Engineer: The target is a GIY-YIG domain-containing protein from Hyphomicrobiales: MSRNAQRALRDSYKQTPRKAGIYAIRCPGLNAAWIGTSKDLEKAQNRHWFTLKMGTHHLPALQTAWKNEGETAFEYEILETLDDDLSPLARENALKEKLAAWQVKLNAQIL

The starting antibody Fv, numbered sequentially along each chain, is: VH: EVQLVESGGGLVQPGGSLRLSCAASGFTFSLSSSSWVRQAPGKGLEWVATIRLSNGRTYYLDSVKGRFTISRDSSKNTLYLQMNSLRAEDTAVYYCAPSFRLQFAYWGQGTLVTVSS VL: DIQMTQSPSSLSASVGDRVTITCKASQNINKYLAWYQQKPGKAPKTLIYLADKLSTGVPSRFSGSGSGTDFTLTISSLQPEDFATYFCLQNNNYPYTFGQGTKVEIK

Co-folded model of the target and the binder:
């Protein structure tokens, strides 16, 4: 088996679905929402939840809400996913445009 | 194209068990909170259970708590509802309803559960 | 738990009529309300989300309005395919709750 074939086999075992898109962190009891973009929507929640649990999240309003209301008061939701076949520039532009549209729809703060 | 195929319904006696399945194509359950919604014959819609995106936390209608368990298997892209200790009032069509864009964006055709002696 | 109350429970209307259905929440749900259409023997179909946003492929004769506790679905000119049962849903808090439904029948 060639070195390139070994690399391709290893990479296929490690491939997981990744979806870029727009997501929301919601606290319905506070009628509050924070939205962001991610190139990997599944990983975005883990990073936010980790920093919120540690008390080190960069947004003070969100960190304070998390502390006061508790983890179970928060939902992570996917608002929109992007097609996989977009060029890098088209993807970047789509994320910006869709984030702005969702901000208005939800009256949300940006993450 | 999104397709949702529910299965596992049928006739069962009170106290019995069923497991409902909802297999998806064109849609990925691991990127969505997902719900079961039921409708008794001739009645309205009733939310039954939700499993939240990625962290797996679950929520239930009070009348089914302790009897029903919602779960999903990402490797099979399938949502489940395990129903135990079934009662006559659980008789309904059960719909699989993934949440997307803050709505139940997709609905299966439903699977009928009949609980009768 | 948030109770959703729809009015009316049923109505009779003619093709071309303006139809208005209301939904009232027992507490503030901001804009987290959706409207569904269901025809006999079929799964529900989403019409409106976030109180006033049309879902993809829904005709513009459907509109939604409201926030807080009082919400309205309007069909500006009823068509033959619109004879169905309509449900509101709040998705602000668990448990999610539906209104009891409004059946729109041909006069």
């Amino acid at each position: 088996m060639s070195r390139n074939a070994q690399r391709a086999l290893r990479d296929s075992y490690k491939q997981t679905p990744r979806k870029a898109g727009i997501y929301a962190i919601r606290c319905p009891g506070l009628n509050a929402a924070w939205i962001g973009t991610s190139k990997d929507l599944e990983k975005a929640q883990n990073r936010h939840w980790f920093t919120l649990k540690m008390g080190t999240h960069h947004l003070p309003a969100l960190q304070t809400a998390w502390k006061n209301e508790g983890e179970t008061a928060f939902e992570y939701e996917i608002l929109e996913t992007l097609d996989d076949d977009l060029s890098p520039l088209a993807r970047e532009n789509a994320l910006k445009e869709k984030l702005a549209a969702w901000q208005v729809k939800l009256n949300a703060q940006i993450l | 194209e999104v397709q949702l195929v529910e299965s596992g319904g049928g006739l069962v006696q009170p106290g019995g068990s069923l497991r409902l399945s909802c297999a998806a194509s064109g849609f990925t359950f691991s990127l969505s909170s997902s719900s079961w919604v039921r409708q008794a014959p001739g009645k309205g819609l009733e939310w039954v259970a939700t499993i939240r995106l990625s962290n797996g936390r679950t929520y239930y209608l009070d009348s089914v708590k302790g009897r029903f368990t919602i779960s999903r298997d990402s490797s099979k892209n399938t949502l489940y509802l395990q129903m135990n200790s079934l009662r006559a009032e659980d008789t309904a069509v059960y719909y699989c309803a993934p949440s997307f864009r803050l709505q139940f964006a997709y609905w299966g055709q439903g699977t009928l559960v009949t609980v009768s002696s | 738990d948030i109770q959703m109350t729809q009015s009316p429970s049923s109505l009779s209307a003619s093709v071309g009529d303006r139809v208005t259905i209301t939904c009232k929440a027992s507490q503030n749900i901001n804009k987290y309300l959706a409207w569904y259409q269901q025809k006999p023997g079929k799964a529900p179909k989403t019409l409106i989300y976030l109180a006033d946003k049309l879902s993809t492929g829904v005709p513009s004769r459907f509109s939604g309005s409201g926030s807080g506790t009082d919400f309205t679905l309007t069909i500006s000119s009823l068509q033959p395919e619109d004879f169905a049962t309509y449900f509101c849903l709040q998705n602000n808090n668990y448990p999610y709750t539906f209104g009891q439904g409004t059946k729109v029948e041909i006069k």

Analyst: All structures and mutation effects here are computed predictions, not measurements.

Engineer: The first mutant has tyrosine in place of VL Asn92. The starting design has no reliable pose, so its contacts are unknown. Is this bad news for predicted binding?

Analyst: Yes, it's bad news, and the starting design remains the current lead. The mutant's pose is also uncertain, so contacts cannot explain why.

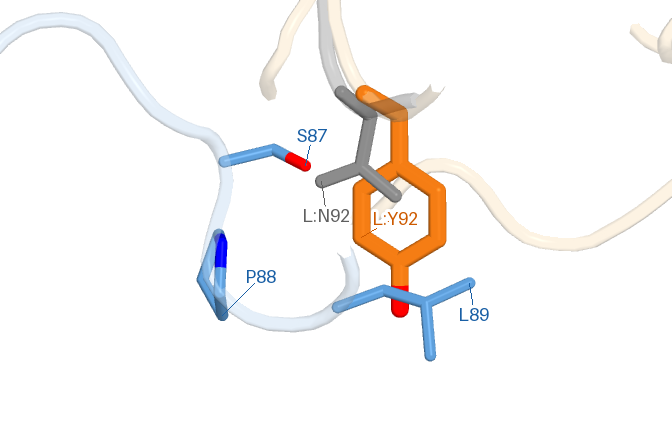
Tyrosine (orange) in place of VL Asn92 (gray), with target Ser87, Pro88 and Leu89 (blue) and the old binder laid onto the new pose. Throughout, dashed lines are the polar contacts of just the one model drawn; only those that persist from model to model count as bonds in the text.

Engineer: With serine in place of VH Phe29, whose contacts are also unknown, is the target predicted to be held more firmly?

Analyst: No, less firmly, so the mutation is dropped. There is still no dependable pose to interpret.

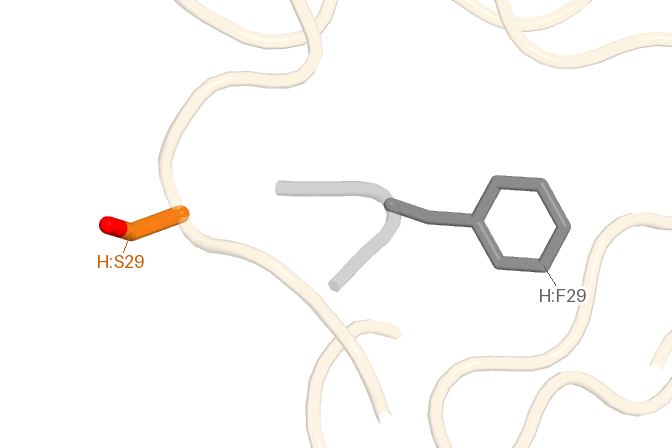
Serine in place of VH Phe29, with the old binder overlaid on the new pose.

Engineer: Claim: threonine in place of VH Ser30 plus glycine in place of VH Tyr59, neither with known contacts, improves predicted binding. Agree or disagree?

Analyst: Disagree; it is predicted to bind worse, and neither is kept. The pose remains unresolved, and the two effects cannot be separated.

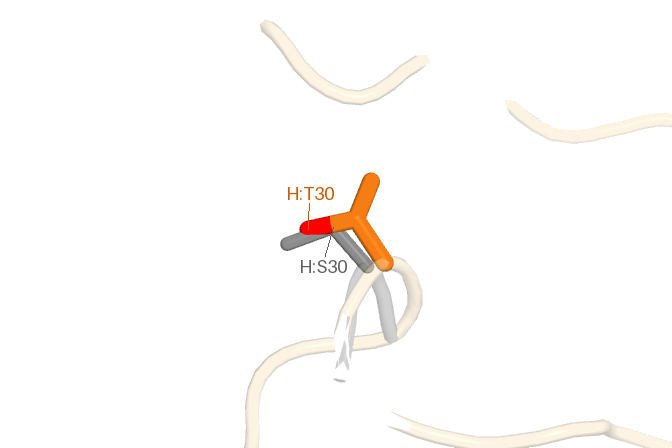
Threonine in place of VH Ser30, with the old binder overlaid on the new pose.

Engineer: Where does serine in place of VL Lys53, again without known partners, land relative to the current lead?

Analyst: Far above it in the predictions, and it becomes the current lead. A credible pose appears, with VL Ser53 hydrogen-bonding to target Lys105. The old lysine probably repelled that like charge.

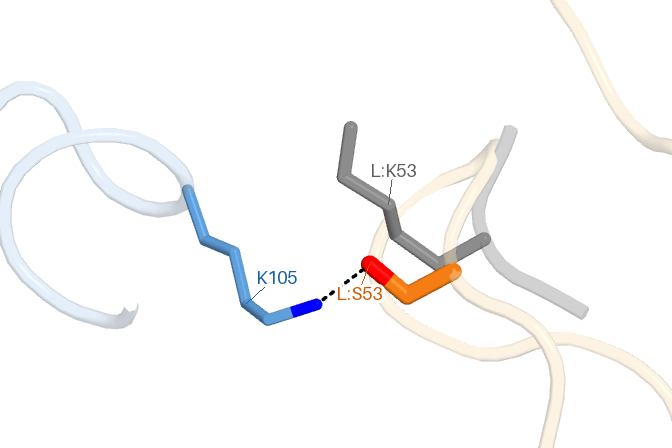
Serine in place of VL Lys53, beside target Lys105.

Engineer: Evaluate serine in place of VL Asn30, which rests against target Asn31.

Analyst: It is predicted to roughly match the current lead and is not adopted. Serine only grazes Asn31, and VH Leu53 and Phe100 lose their packing against target Tyr76 and Ile78. A new hydrogen bond from VL Lys31 to the backbone of target Lys105 may compensate.

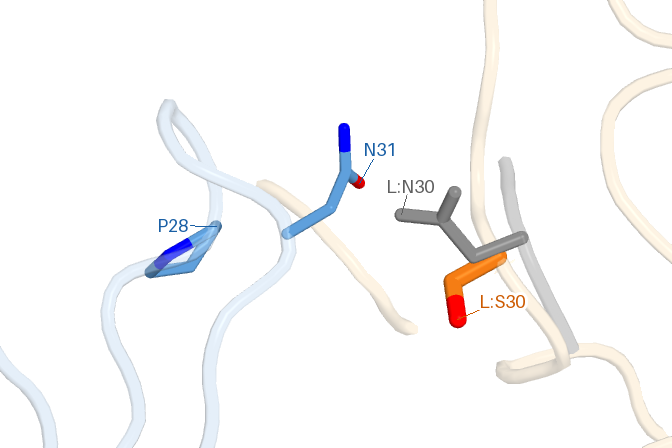
Serine in place of VL Asn30, near target Pro28 and Asn31.

Engineer: Consider serine in place of VH Arg101. The arginine pairs backbone to backbone with target Ile78, lies against Glu80 and Trp102, and forms a salt bridge with Glu80. Might poorer binding be expected?

Analyst: No; better binding is expected, making this the current lead. Serine gives up the salt bridge but retains the Ile78 and Trp102 contacts, and hydrogen-bonds to the backbone of target Leu79. A small hydroxyl side chain seems to fit better this close to the target's strand.

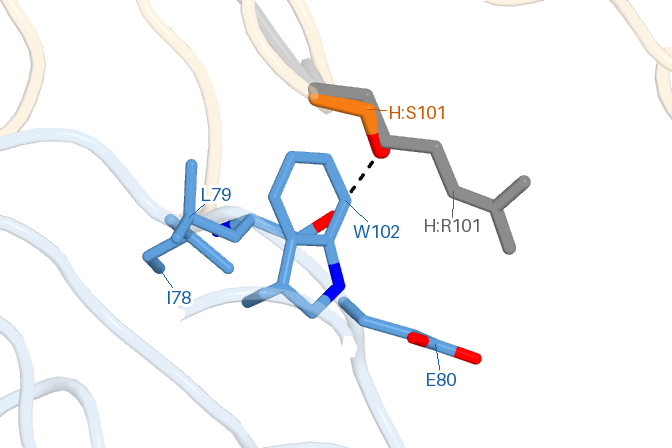
Serine in place of VH Arg101, with target Ile78, Leu79, Glu80 and Trp102.

Engineer: This mutant has tryptophan in place of VL Tyr32 and phenylalanine in place of VL Asn93. The tyrosine leans on target Arg26 and hydrogen-bonds to it, and also contacts Leu106; the asparagine brushes target Pro28. Is that bad news for predicted binding?

Analyst: No, neither good nor bad, so the current lead stands. Tryptophan keeps the packing without the hydrogen bond, phenylalanine settles against Pro28, and VL Tyr49 gains a hydrogen bond to target Lys105. The gains and loss may cancel.

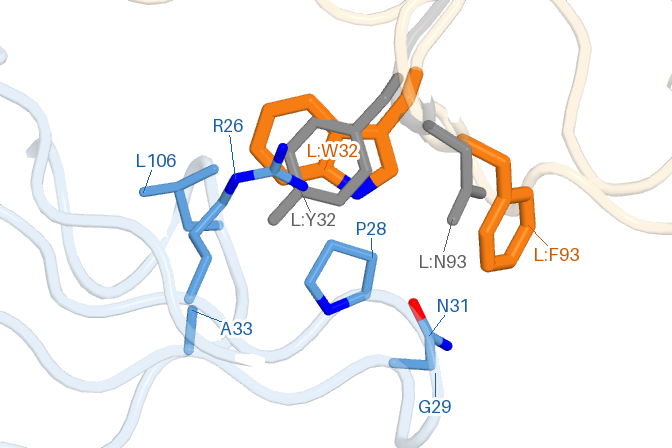
Tryptophan in place of VL Tyr32 and phenylalanine in place of VL Asn93, around target Arg26, Pro28 and Leu106.

Engineer: What about arginine in place of VL Asn92, which lightly touches target Arg26, Pro28 and Glu75? Is the modelled grip firmer?

Analyst: No, it is modelled as less firm, and asparagine stays. Arginine hydrogen-bonds to the backbone of target Gly29, but VL Tyr32 loses its packing against Arg26. Since tyrosine also fares worse here, bulk may be the problem.

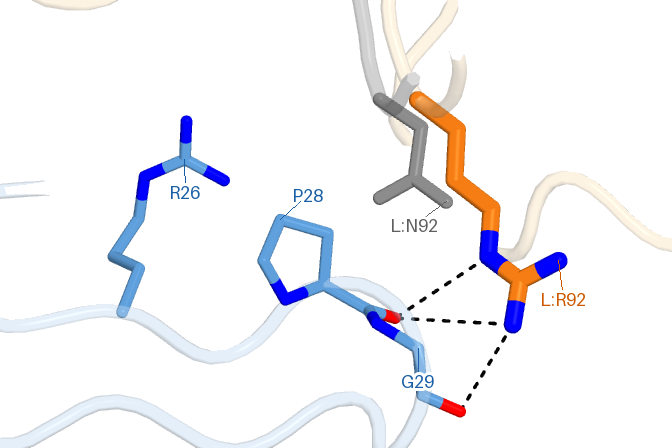
Arginine in place of VL Asn92, near target Arg26, Pro28 and Gly29.

Engineer: Take serine in place of VH Phe29, which has no stable contact, with glutamate in place of VL Ser53, which now only skims target Lys105. Claim: predicted binding improves. Agree or disagree?

Analyst: Agree, it is predicted to bind better, and both enter the current lead. Glutamate lies against Lys105, while VH Ser29 grazes target Thr81. The pose shifts: VH Leu31 loses its packing, VH Thr28 engages target Lys19, and VH Ser30 engages target Ile78 and Thr81. Charge attraction to Lys105 is a plausible reason, but the serine's earlier loss comes from a different background and does not isolate glutamate's effect.

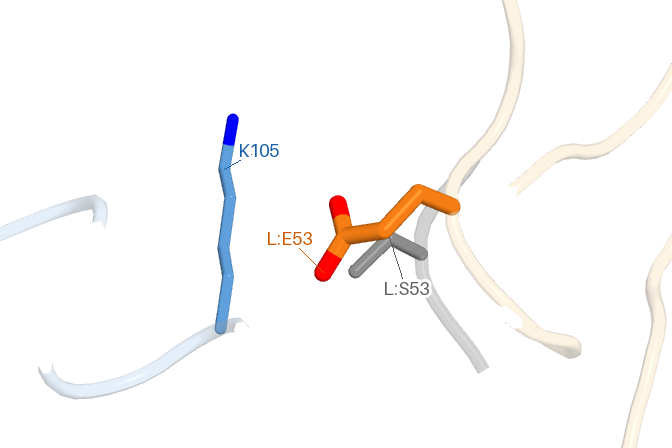
Glutamate in place of VL Ser53, beside target Lys105.

Engineer: Now asparagine in place of VH Ser30, which sits against target Ile78 and hydrogen-bonds through its backbone to Thr81. Where does it land?

Analyst: Below the current lead in the predictions, so serine stays. Asparagine contacts target Lys19 and Ile78 but loses the Thr81 bond, while VH Arg52 and Tyr59 lose their polar links to target Glu75. A larger residue may seat this loop less well.

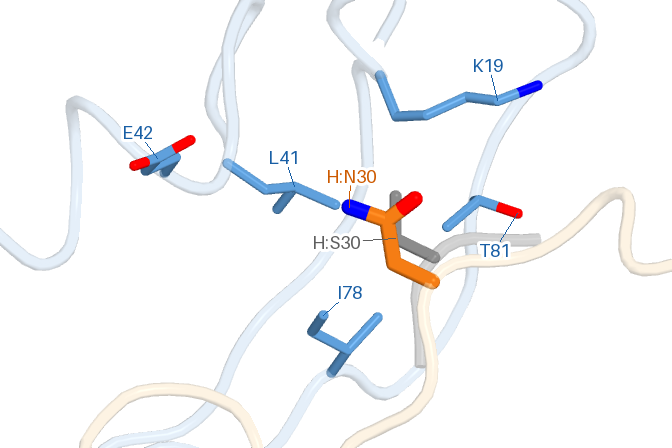
Asparagine in place of VH Ser30, with target Lys19, Ile78 and Thr81.

Engineer: Evaluate tyrosine in place of VH Phe100 with phenylalanine in place of VH Leu102. In CDR-H3, Phe100 just reaches target Ile78, and Leu102 rests on target Glu77 and Leu79.

Analyst: The pair is predicted to outperform the current lead and is carried forward. Tyr100 makes only light contacts. Phe102 spans target Arg26, Glu77 and Leu79, and its backbone hydrogen-bonds to Glu77, as does that of VH Ser101. Fuller coverage of the strand may outweigh lost polar links to target Glu75 and Arg26, though neither mutation can take sole credit.

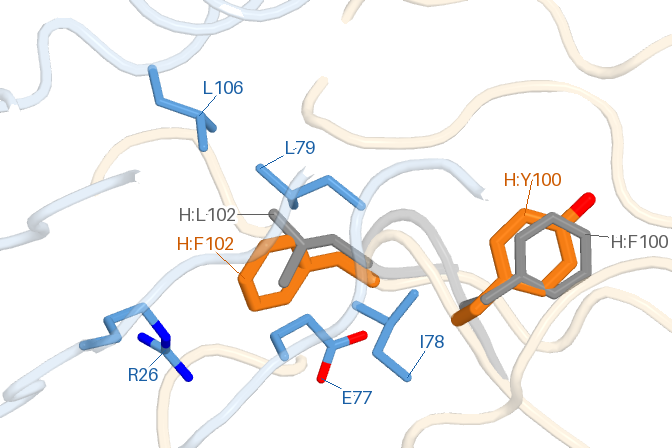
Tyrosine in place of VH Phe100 and phenylalanine in place of VH Leu102, with target Arg26, Glu77, Ile78 and Leu79.

Engineer: Consider asparagine in place of VH Ser101, which hydrogen-bonds along target Glu77, Ile78 and Leu79. Might this be expected to bind more poorly?

Analyst: Yes, far poorer binding is expected, and serine is retained. The pose shifts, those bonds vanish, and asparagine is left against target Trp102. VH Ser30 and Ser32 lose their strand contacts too. Like arginine, asparagine probably fits this spot less neatly than serine.

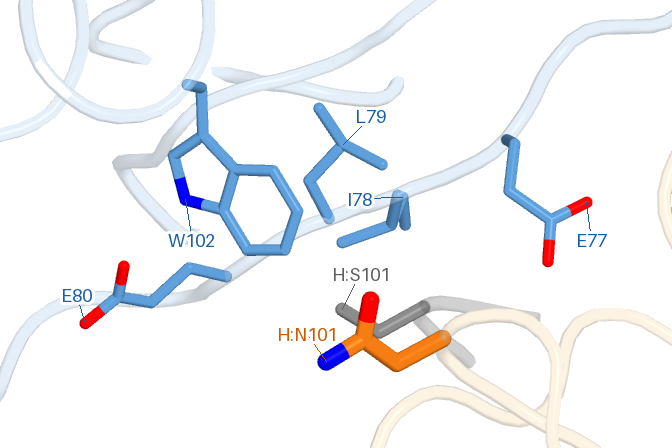
Asparagine in place of VH Ser101, with target Glu77, Ile78, Leu79 and Trp102.

Engineer: Is glycine in place of VL Pro95, which has no lasting target contact, bad news for predicted binding?

Analyst: Yes, very bad news, so proline stays. Glycine has no lasting contact either, and VL Tyr94 even gains one with target Glu75, so contacts don't explain the drop. Proline's rigidity may hold CDR-L3 in shape.

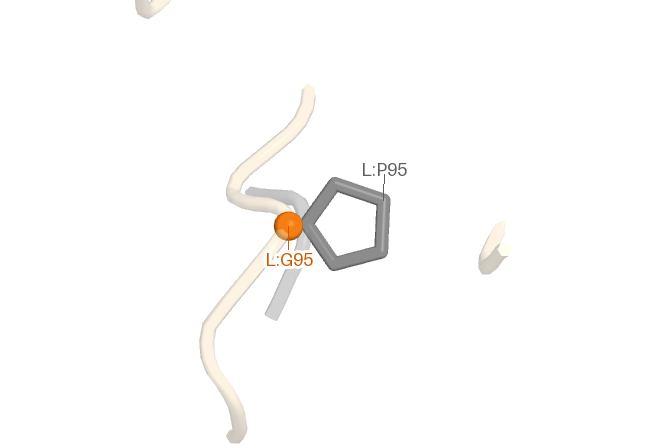
Glycine in place of VL Pro95, with no target residue close enough to show.

Engineer: With isoleucine in place of VL Lys31, which grazes target Lys105, is the target predicted to be bound more firmly?

Analyst: Yes, more firmly, and this becomes the current lead. Isoleucine nestles against Lys105, which also gains a salt bridge with VL Asp52 and a hydrogen bond with the backbone of VL Leu50. The mutation probably removes repulsion while offering a nonpolar surface to the lysine's hydrocarbon stem.

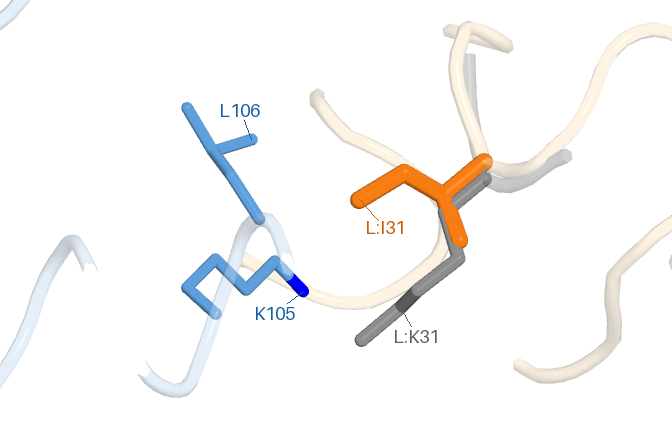
Isoleucine in place of VL Lys31, near target Lys105 and Leu106.

Engineer: Take arginine in place of VH Ser29, which brushes target Lys19 and Thr81, with leucine in place of VL Ile31, which contacts target Lys105. Claim: this is a better predicted binder. Agree or disagree?

Analyst: Disagree; it is predicted to be about equal, and neither is kept. Arginine hydrogen-bonds to the backbone of Thr81 and forms a salt bridge with target Asp83, while leucine reaches target Lys105 and Leu106. Why the added contacts bring no clear gain is unexplained.

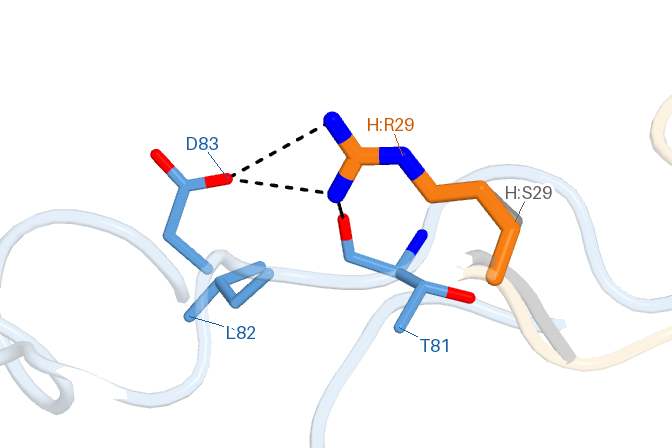
Arginine in place of VH Ser29, with target Thr81, Leu82 and Asp83.

Engineer: Which design is best overall?

Analyst: The one carrying VH Ser29, Tyr100, Ser101 and Phe102 with VL Ile31 and Glu53. It has a confidently modelled interface and is predicted to bind far better than the start: VH: EVQLVESGGGLVQPGGSLRLSCAASGFTSSLSSSSWVRQAPGKGLEWVATIRLSNGRTYYLDSVKGRFTISRDSSKNTLYLQMNSLRAEDTAVYYCAPSYSFQFAYWGQGTLVTVSS VL: DIQMTQSPSSLSASVGDRVTITCKASQNINIYLAWYQQKPGKAPKTLIYLADELSTGVPSRFSGSGSGTDFTLTISSLQPEDFATYFCLQNNNYPYTFGQGTKVEIK

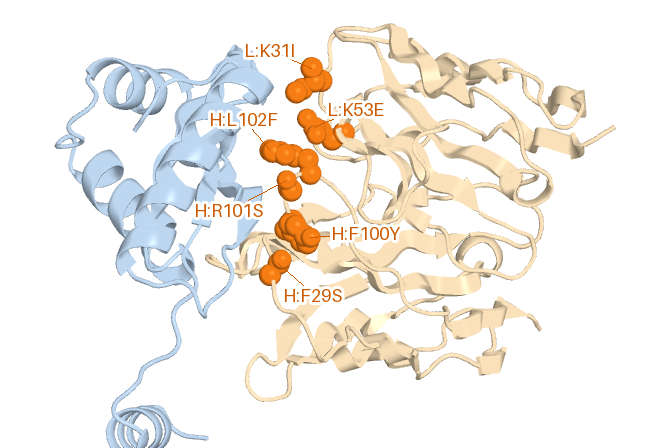
The final complex, with the target pale blue, the binder pale orange and side chains that differ from the start as orange spheres.

Engineer: What does this target want from a binder?

Analyst: The predictions favor a close fit along the target strand from Glu77 to Leu79. That means serine at VH 101 for hydrogen bonding and a small residue at VH 30, with aromatics at VH 100 and 102 favored as a pair. VH Ser32 and Arg52 add polar bonds to target Glu77.

Around target Lys105, they favor a nonpolar side chain at VL 31 and a neutral or acidic one at VL 53; in the final model, VL Asp52 and Glu53 both form salt bridges with it. VL Tyr32 and Asn92 hold target Arg26.

They disfavor lysines facing target Lys105, larger residues at VH 30, VH 101 or VL 92, and glycine in place of VL Pro95, even though that proline makes no steady contact.